# Substitutions in a minibinder designed against ferredoxin

The starting design was a 77-residue helical minibinder that rested against its target, ferredoxin, mainly through helices 1 and 3. Every structure and binding outcome described here was computed, not measured.

Target sequence: MTGDLTVDRDRCMGSGQCTFYAPKTFDLDDMSIAIVIDDHGDADDKIQMAIDVCPTRALARAAHTQNESD

Starting design: PPRFNKEEFTEEDQIEMVQMFEREAKQKFKEGGADGVQEVIDEYLEEAKEVADEKTAKKFQRMLSNFKKNPEMAALL

Co-folded model of the target and the binder:
Amino acid sequence: MTGDLTVDRDRCMGSGQCTFYAPKTFDLDDMSIAIVIDDHGDADDKIQMAIDVCPTRALARAAHTQNESD
Amino acid sequence: PPRFNKEEFTEEDQIEMVQMFEREAKQKFKEGGADGVQEVIDEYLEEAKEVADEKTAKKFQRMLSNFKKNPEMAALL
């Protein structure tokens, strides 16, 4: 279940906000570091909200949606 | 009384509460730094316990506890 979402463990401070915006996509491990449980778990706009609100910008997408997002 | 209804605390309401916390924490950090954020954290901890079910309240408690450990994160909201 690897996907195009990444978590920068050095930047993640474990706020947990992403689990509210995209609860089927993100979770926290035992150290409160964000993990991707299903990169297609939520609608794309919910996943983007989780990325945008991350206070340390630890969440990112891979560049898989280049100019071929047709 | 709480700003949310315990019997109708939906996933949408949870996101709204997080957004309200984000705005209030950002404003309080701007006004009083880390001490201001602690006040907002304590306020939202209490409300989540009143309106959320046990599972959801634990999620809020975890988020708020993490902000309590590092209130400077509010500067980044």
């Amino acid at each position: 279940m690897t996907g195009d979402l990444t978590v920068d463990r050095d930047r993640c401070m474990g706020s947990g906000q992403c689990t509210f915006y995209a609860p089927k996509t993100f979770d926290l491990d035992d150290m409160s570091i964000a993990i991707v449980i299903d990169d297609h778990g939520d609608a794309d706009d919910k996943i983007q909200m989780a990325i945008d609100v991350c206070p340390t910008r630890a969440l990112a997408r891979a560049a898989h949606t280049q100019n071929e997002s047709d | 009384p709480p700003r949310f209804n315990k019997e109708e605390f939906t996933e949408e309401d949870q996101i709204e509460m997080v957004q309200m916390f984000e705005r209030e924490a950002k404003q309080k950090f701007k006004e009083g730094g880390a001490d201001g954020v602690q006040e907002v954290i304590d306020e939202y901890l209490e409300e989540a316990k009143e309106v959320a079910d046990e599972k959801t309240a634990k999620k809020f408690q975890r988020m708020l506890s993490n902000f309590k450990k590092n209130p400077e994160m509010a500067a980044l909201l």

Binder helix 1 lay against target Gln17, Phe20 and Tyr21. Helix 3 ran along target Gly14 to Phe20 and reached target Leu28, Asp29 and Ser32, while helix 4 covered target Met13 and Pro55. Residues below belong to the binder unless assigned to the target.

## Candidate 1

With Ile15 to Val, Gln19 to Met and Glu39 to Lys, the predicted interaction was essentially unaffected. Positions 15 and 19 still rested on target Tyr21, suggesting that its ring accepts varied neighbours, and position 39 stayed off the interface. The starting design remained the running best.

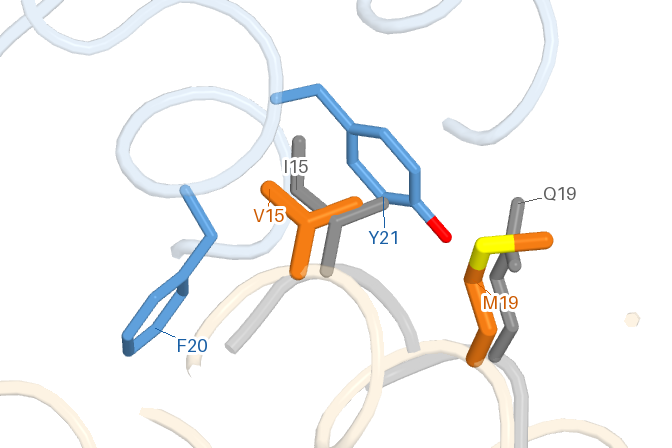
Ile15 to Val and Gln19 to Met near target Phe20 and Tyr21, with old side chains gray, new ones orange and target residues blue. Only one of the repeated predictions is pictured each time, with dashes for its possible hydrogen bonds; the text goes by what most predictions agree on, which may be fewer bonds.

## Candidate 2

A variant carrying Ile15 to Thr, Glu22 to Leu, Phe60 to Lys and Arg62 to Lys was predicted to be a far weaker binder than the running best. It could not be placed reliably. Leucine cannot reproduce Glu22's hydrogen bonds to target Gln17 and Tyr21, and lysine may poorly replace Phe60 against the nonpolar target Phe20.

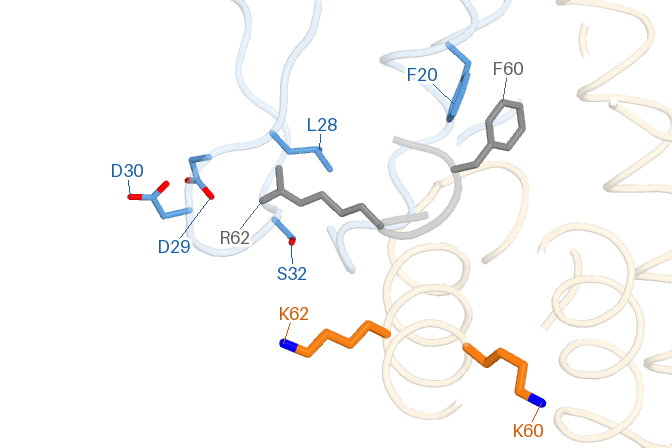
Arg62 to Lys and Phe60 to Lys, overlaid on the earlier pose, near target Phe20, Leu28 and Ser32.

## Candidate 3

When it came to Val18 to Tyr, Met63 to Trp, Asn70 to Trp and Leu76 to Met, modelled binding got much worse. No dependable arrangement emerged. Val18 and Met63 had both touched target Phe20, so bulky replacements may have overcrowded that region.

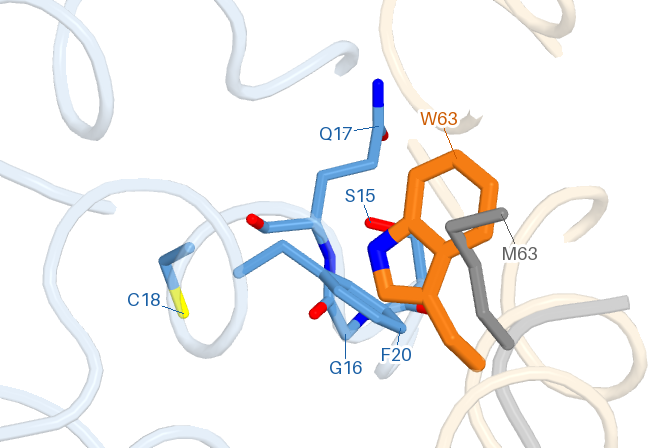
Met63 to Trp, overlaid on the earlier pose, near target Ser15, Gln17 and Phe20.

## Candidate 4

Gln14 to His, Lys59 to Met, Phe60 to Val and Leu76 to Lys merited a look, because together they impaired predicted binding. The placement was uncertain. Methionine lacks the amine through which Lys59 had hydrogen-bonded to the backbone of target Thr19, and valine offers target Phe20 less surface; either could have mattered.

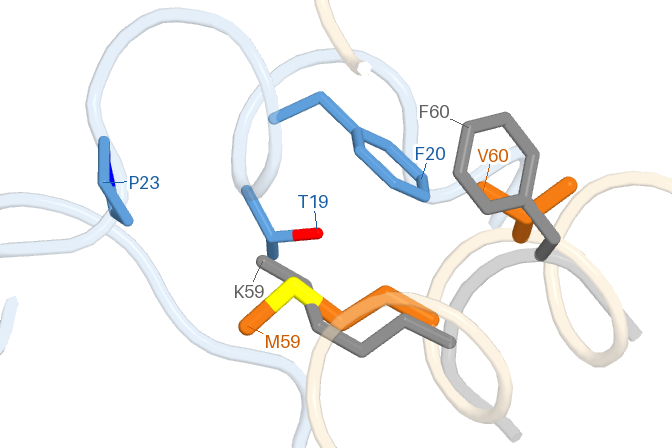
Lys59 to Met and Phe60 to Val, overlaid on the earlier pose, near target Thr19 and Phe20.

## Candidate 5

Relative to the running best, Glu8 to Ser, Val18 to Ile, Gln19 to Ala and Ala34 to Val weakened the computed association. The complex was poorly defined. Positions 8 and 34 had made no lasting target contact, whereas Gln19 had leaned on target Tyr21, which alanine may be too short to reach.

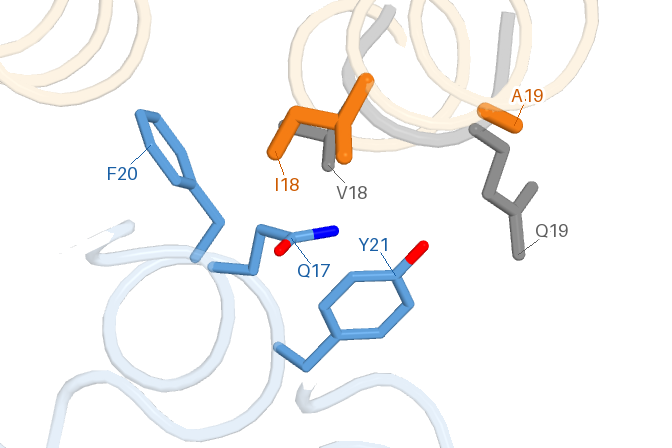
Val18 to Ile and Gln19 to Ala near target Gln17, Phe20 and Tyr21.

## Candidate 6

When Val18 to Ile, Glu22 to Asn and Met63 to Phe were introduced, the predicted verdict was no real change. Phe63 kept methionine's partners and added target Gly16. Ile18 shifted from target Tyr21 to Gln17, and the shorter Asn22 hydrogen-bonded only to target Gln17. Gains and losses may have cancelled.

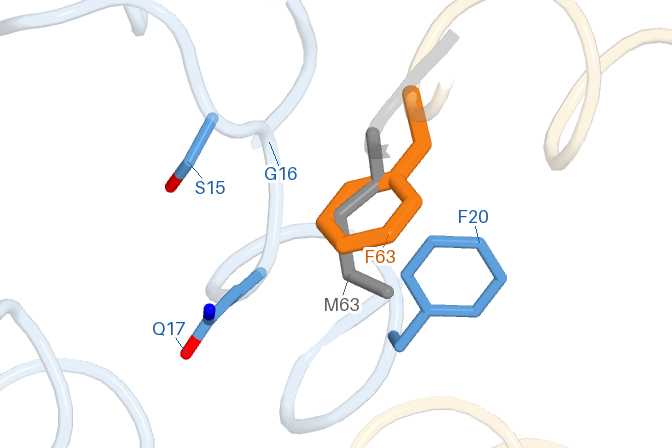
Met63 to Phe near target Ser15, Gly16, Gln17 and Phe20.

## Candidate 7

With Gln19 to Ile, Lys59 to Ser and Met63 to His, the modelled interaction suffered greatly. No trustworthy pose was found. Serine probably could not reach target Thr19, and polar histidine may suit target Phe20 less than methionine or phenylalanine did.

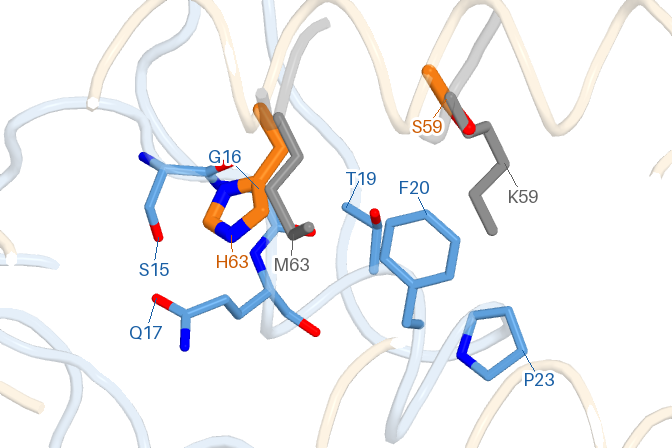
Met63 to His and Lys59 to Ser, overlaid on the earlier pose, near target Gln17, Thr19 and Phe20.

## Candidate 8

A variant with Arg62 to Lys, Asn70 to Glu and Leu76 to Gly was predicted to bind about as well as the running best. Lys62 retained contact with target Leu28 and a hydrogen bond to target Ser32, and Glu70 still met target Met13. Gly76 only grazed target Pro55, suggesting that leucine's packing there was dispensable.

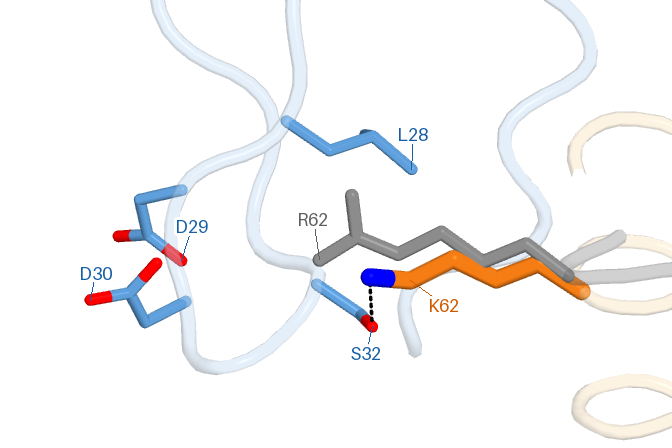
Arg62 to Lys near target Leu28, Asp29 and Ser32.

## Candidate 9

As for Ile41 to Ala, Phe67 to Trp, Asn70 to His and Met73 to Leu, predicted binding got better, and this became the running best. Trp67 kept phenylalanine's contacts, reached target Pro55 and hydrogen-bonded to the backbone of target Ser15. Its larger ring and NH donor plausibly helped, although no substitution was isolated.

His70 and Leu73 stayed on target Met13, and Ala41 lay off the interface. Arg62 exchanged its hydrogen bonds for a salt bridge with target Asp27.

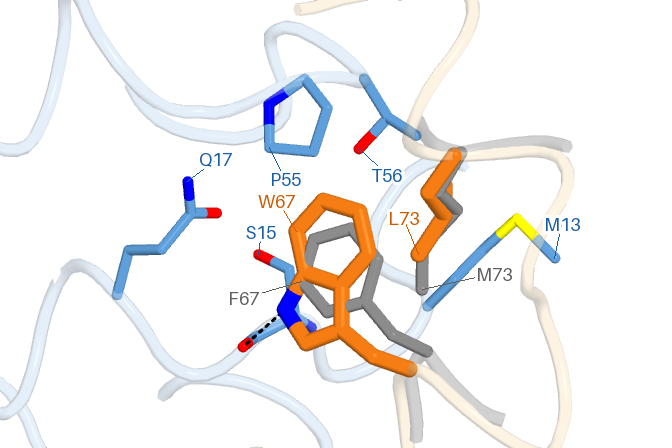
Met73 to Leu and Phe67 to Trp near target Met13, Ser15, Gln17 and Pro55.

## Candidate 10

Phe29 to Tyr, Gln38 to Arg and Glu54 to Lys were worth noting, because they hardly moved computed binding. None of these positions engaged the target steadily, before or after.

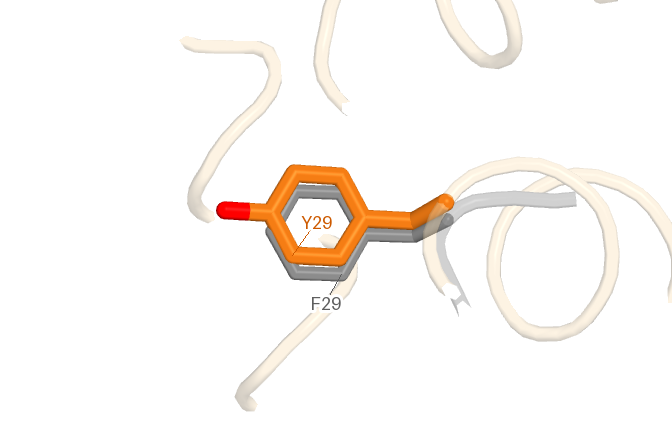
Phe29 to Tyr, with no target residue close enough to draw.

## Candidate 11

Relative to the running best, Gln14 to Met, Arg62 to Leu, His70 to Gln and Leu77 to Phe weakened the predicted association. Leu62 lost both the salt bridge to target Asp27 and the contact with target Leu28, while Lys59 released target Thr19. Positions 14 and 70 kept their partners. New packing of Phe77 against target Val53 and Pro55 apparently did not compensate.

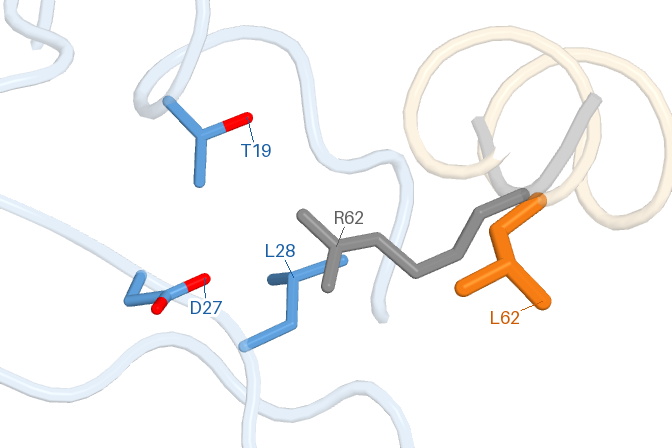
Arg62 to Leu near target Thr19, Asp27 and Leu28.

## Candidate 12

Once Asp13 to Glu, Ile15 to Val, Lys28 to Gly and Ser65 to Asn were introduced, the computed verdict was little or no change. Val15 preserved the contact with target Tyr21, and the others remained outside the interface. Arg62 switched from target Asp27 to the backbone of target Asp29.

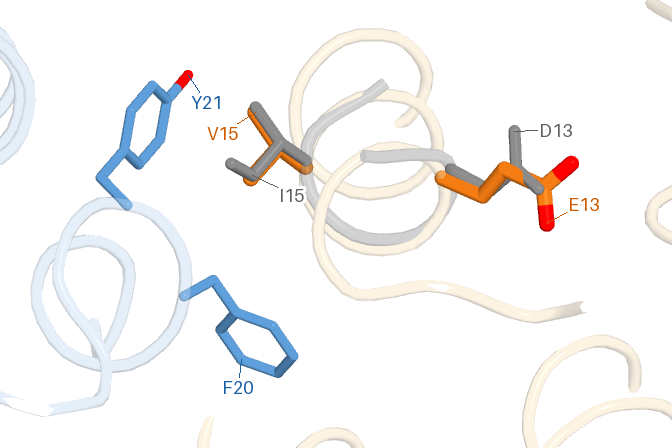
Ile15 to Val and Asp13 to Glu, with target Phe20 and Tyr21.

## Candidate 13

With Phe60 to Leu, Met63 to Ile, Asn66 to Gly and Leu73 to Ala, the predicted interaction suffered severely. The geometry was unreliable. Smaller or differently branched side chains probably fitted target Phe20, Met13 and Pro55 less well, and glycine removed the amide that had met target Gly14.

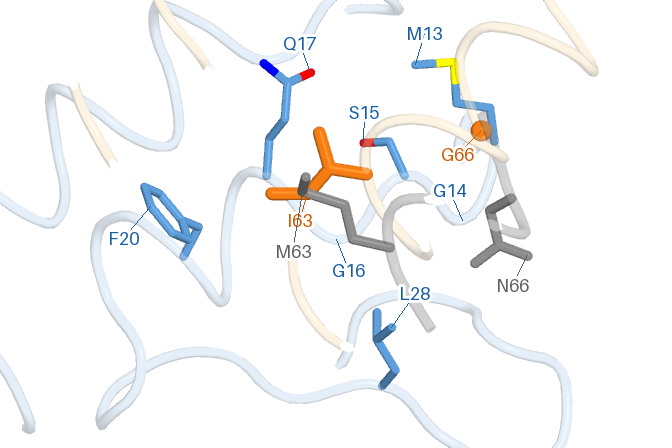
Met63 to Ile and Asn66 to Gly near target Gly14, Gly16, Gln17 and Phe20.

## Candidate 14

Built from the running best, the variant with Gln14 to Asp, Arg62 to Glu, Glu72 to Arg and Leu76 to Met was by far the weaker binder in the predictions. It found no convincing position. Reversing the charge at position 62, beside the acidic target Asp27 and Asp29, may have turned attraction into repulsion.

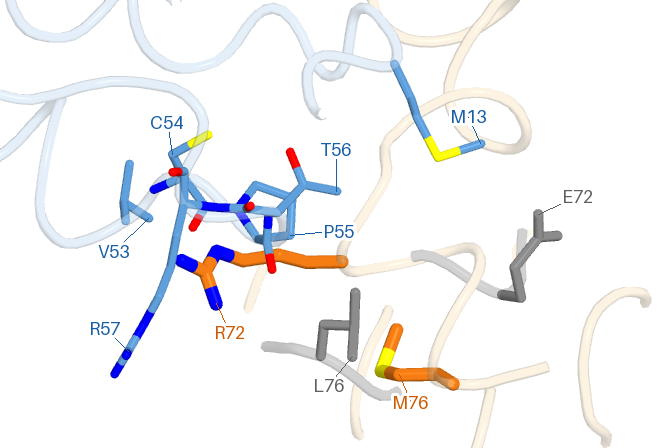
Glu72 to Arg and Leu76 to Met, overlaid on the earlier pose, near target Met13 and Pro55.

## Candidate 15

When it came to Gln14 to Phe, Ile15 to Thr and Trp67 to Phe, expected binding got far worse. The pose was doubtful. Phenylalanine cannot supply tryptophan's hydrogen bond to target Ser15, but the starting design had managed without it, so the changes facing target Phe20 and Tyr21 probably contributed.

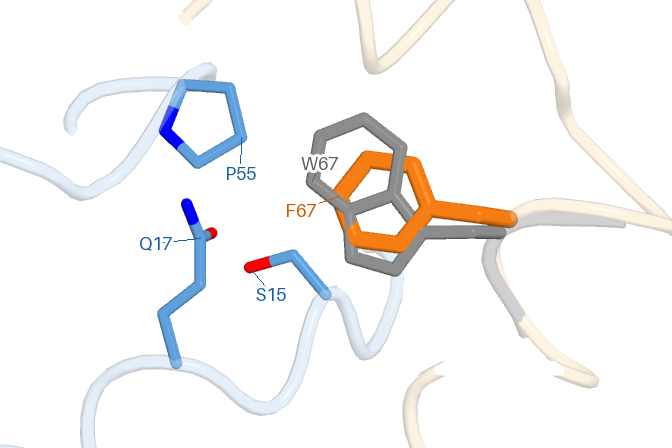
Trp67 to Phe, overlaid on the earlier pose, near target Ser15, Gln17 and Pro55.

## Candidate 16

Ile15 to Phe, Arg62 to Met, Met63 to Ile and Asn66 to Asp deserved attention, because they sharply impaired modelled binding. No reliable complex resulted. Methionine cannot form a salt bridge with target Asp27, and aspartate lacks a side-chain donor for the backbone of target Gly14; both were plausible costs.

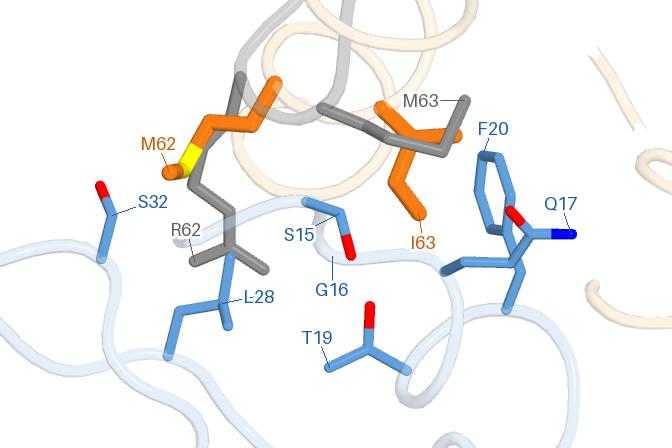
Met63 to Ile and Arg62 to Met near target Gln17, Phe20, Leu28 and Ser32.

## Candidate 17

Relative to the running best, Pro1 to Ser, Arg3 to His and Ile15 to Val greatly strengthened the predicted association, and all three were kept. Val15 still lay against target Tyr21, while Ser1 and His3 made no stable target contact. Glu11 newly touched target Pro23 and formed a salt bridge with target Lys46, and Arg62 moved from target Asp27 to Asp29.

Because Val15 had appeared in two neutral candidates, the N-terminal substitutions may have helped indirectly. The edited residues' own contacts did not explain the gain.

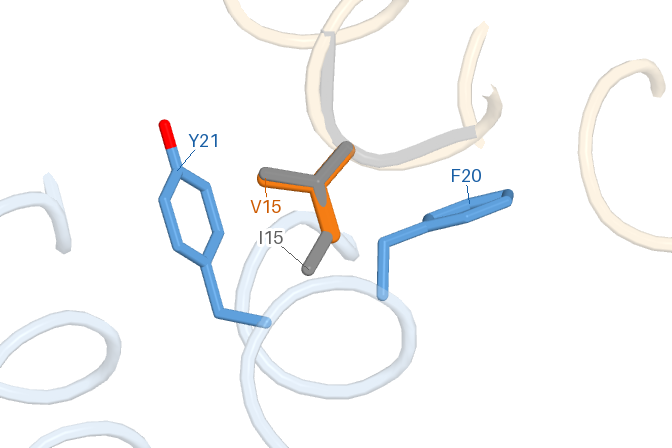
Ile15 to Val near target Phe20 and Tyr21.

## The final design and the target's preferences

Candidate 17 was the best overall, predicted to bind far better than the start, with a confidently modelled interface. It carried Pro1 to Ser, Arg3 to His, Ile15 to Val, Ile41 to Ala, Phe67 to Trp, Asn70 to His and Met73 to Leu.

Final design: SPHFNKEEFTEEDQVEMVQMFEREAKQKFKEGGADGVQEVADEYLEEAKEVADEKTAKKFQRMLSNWKKHPELAALL

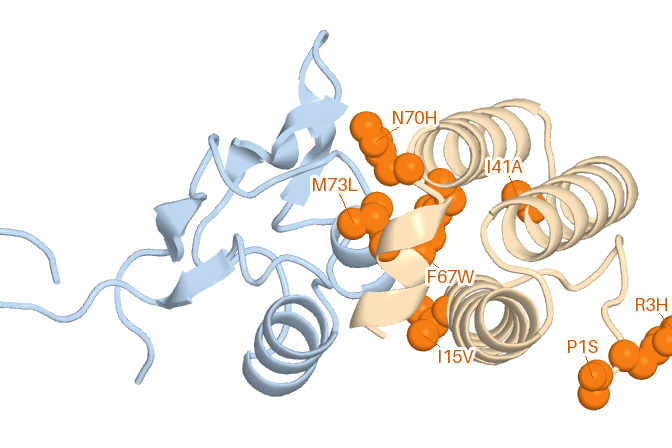
The final complex, with the target pale blue, the binder pale orange and side chains differing from the start as orange spheres.

Since substitutions always came in groups, preferences at single positions were inferred. The predictions favored nonpolar cover for target Phe20 and Tyr21: valine or isoleucine at binder positions 15 and 18, phenylalanine at 60, and methionine or phenylalanine at 63. Tryptophan was favored at 67, where it spanned target Ser15 and Pro55.

Around this core, they favored hydrogen bonds from Glu22 to target Gln17, Lys59 to target Thr19 and Asn66 to target Gly14. They also favored arginine or lysine at 62, beside the target's acidic stretch, and Glu11 paired with target Lys46.

The changes to avoid were those seen only in candidates predicted to bind worse, notably a neutral or acidic residue at 62, tryptophan, histidine or isoleucine at 63, threonine at 15, and replacement of Gln14, Lys59, Phe60 or Asn66.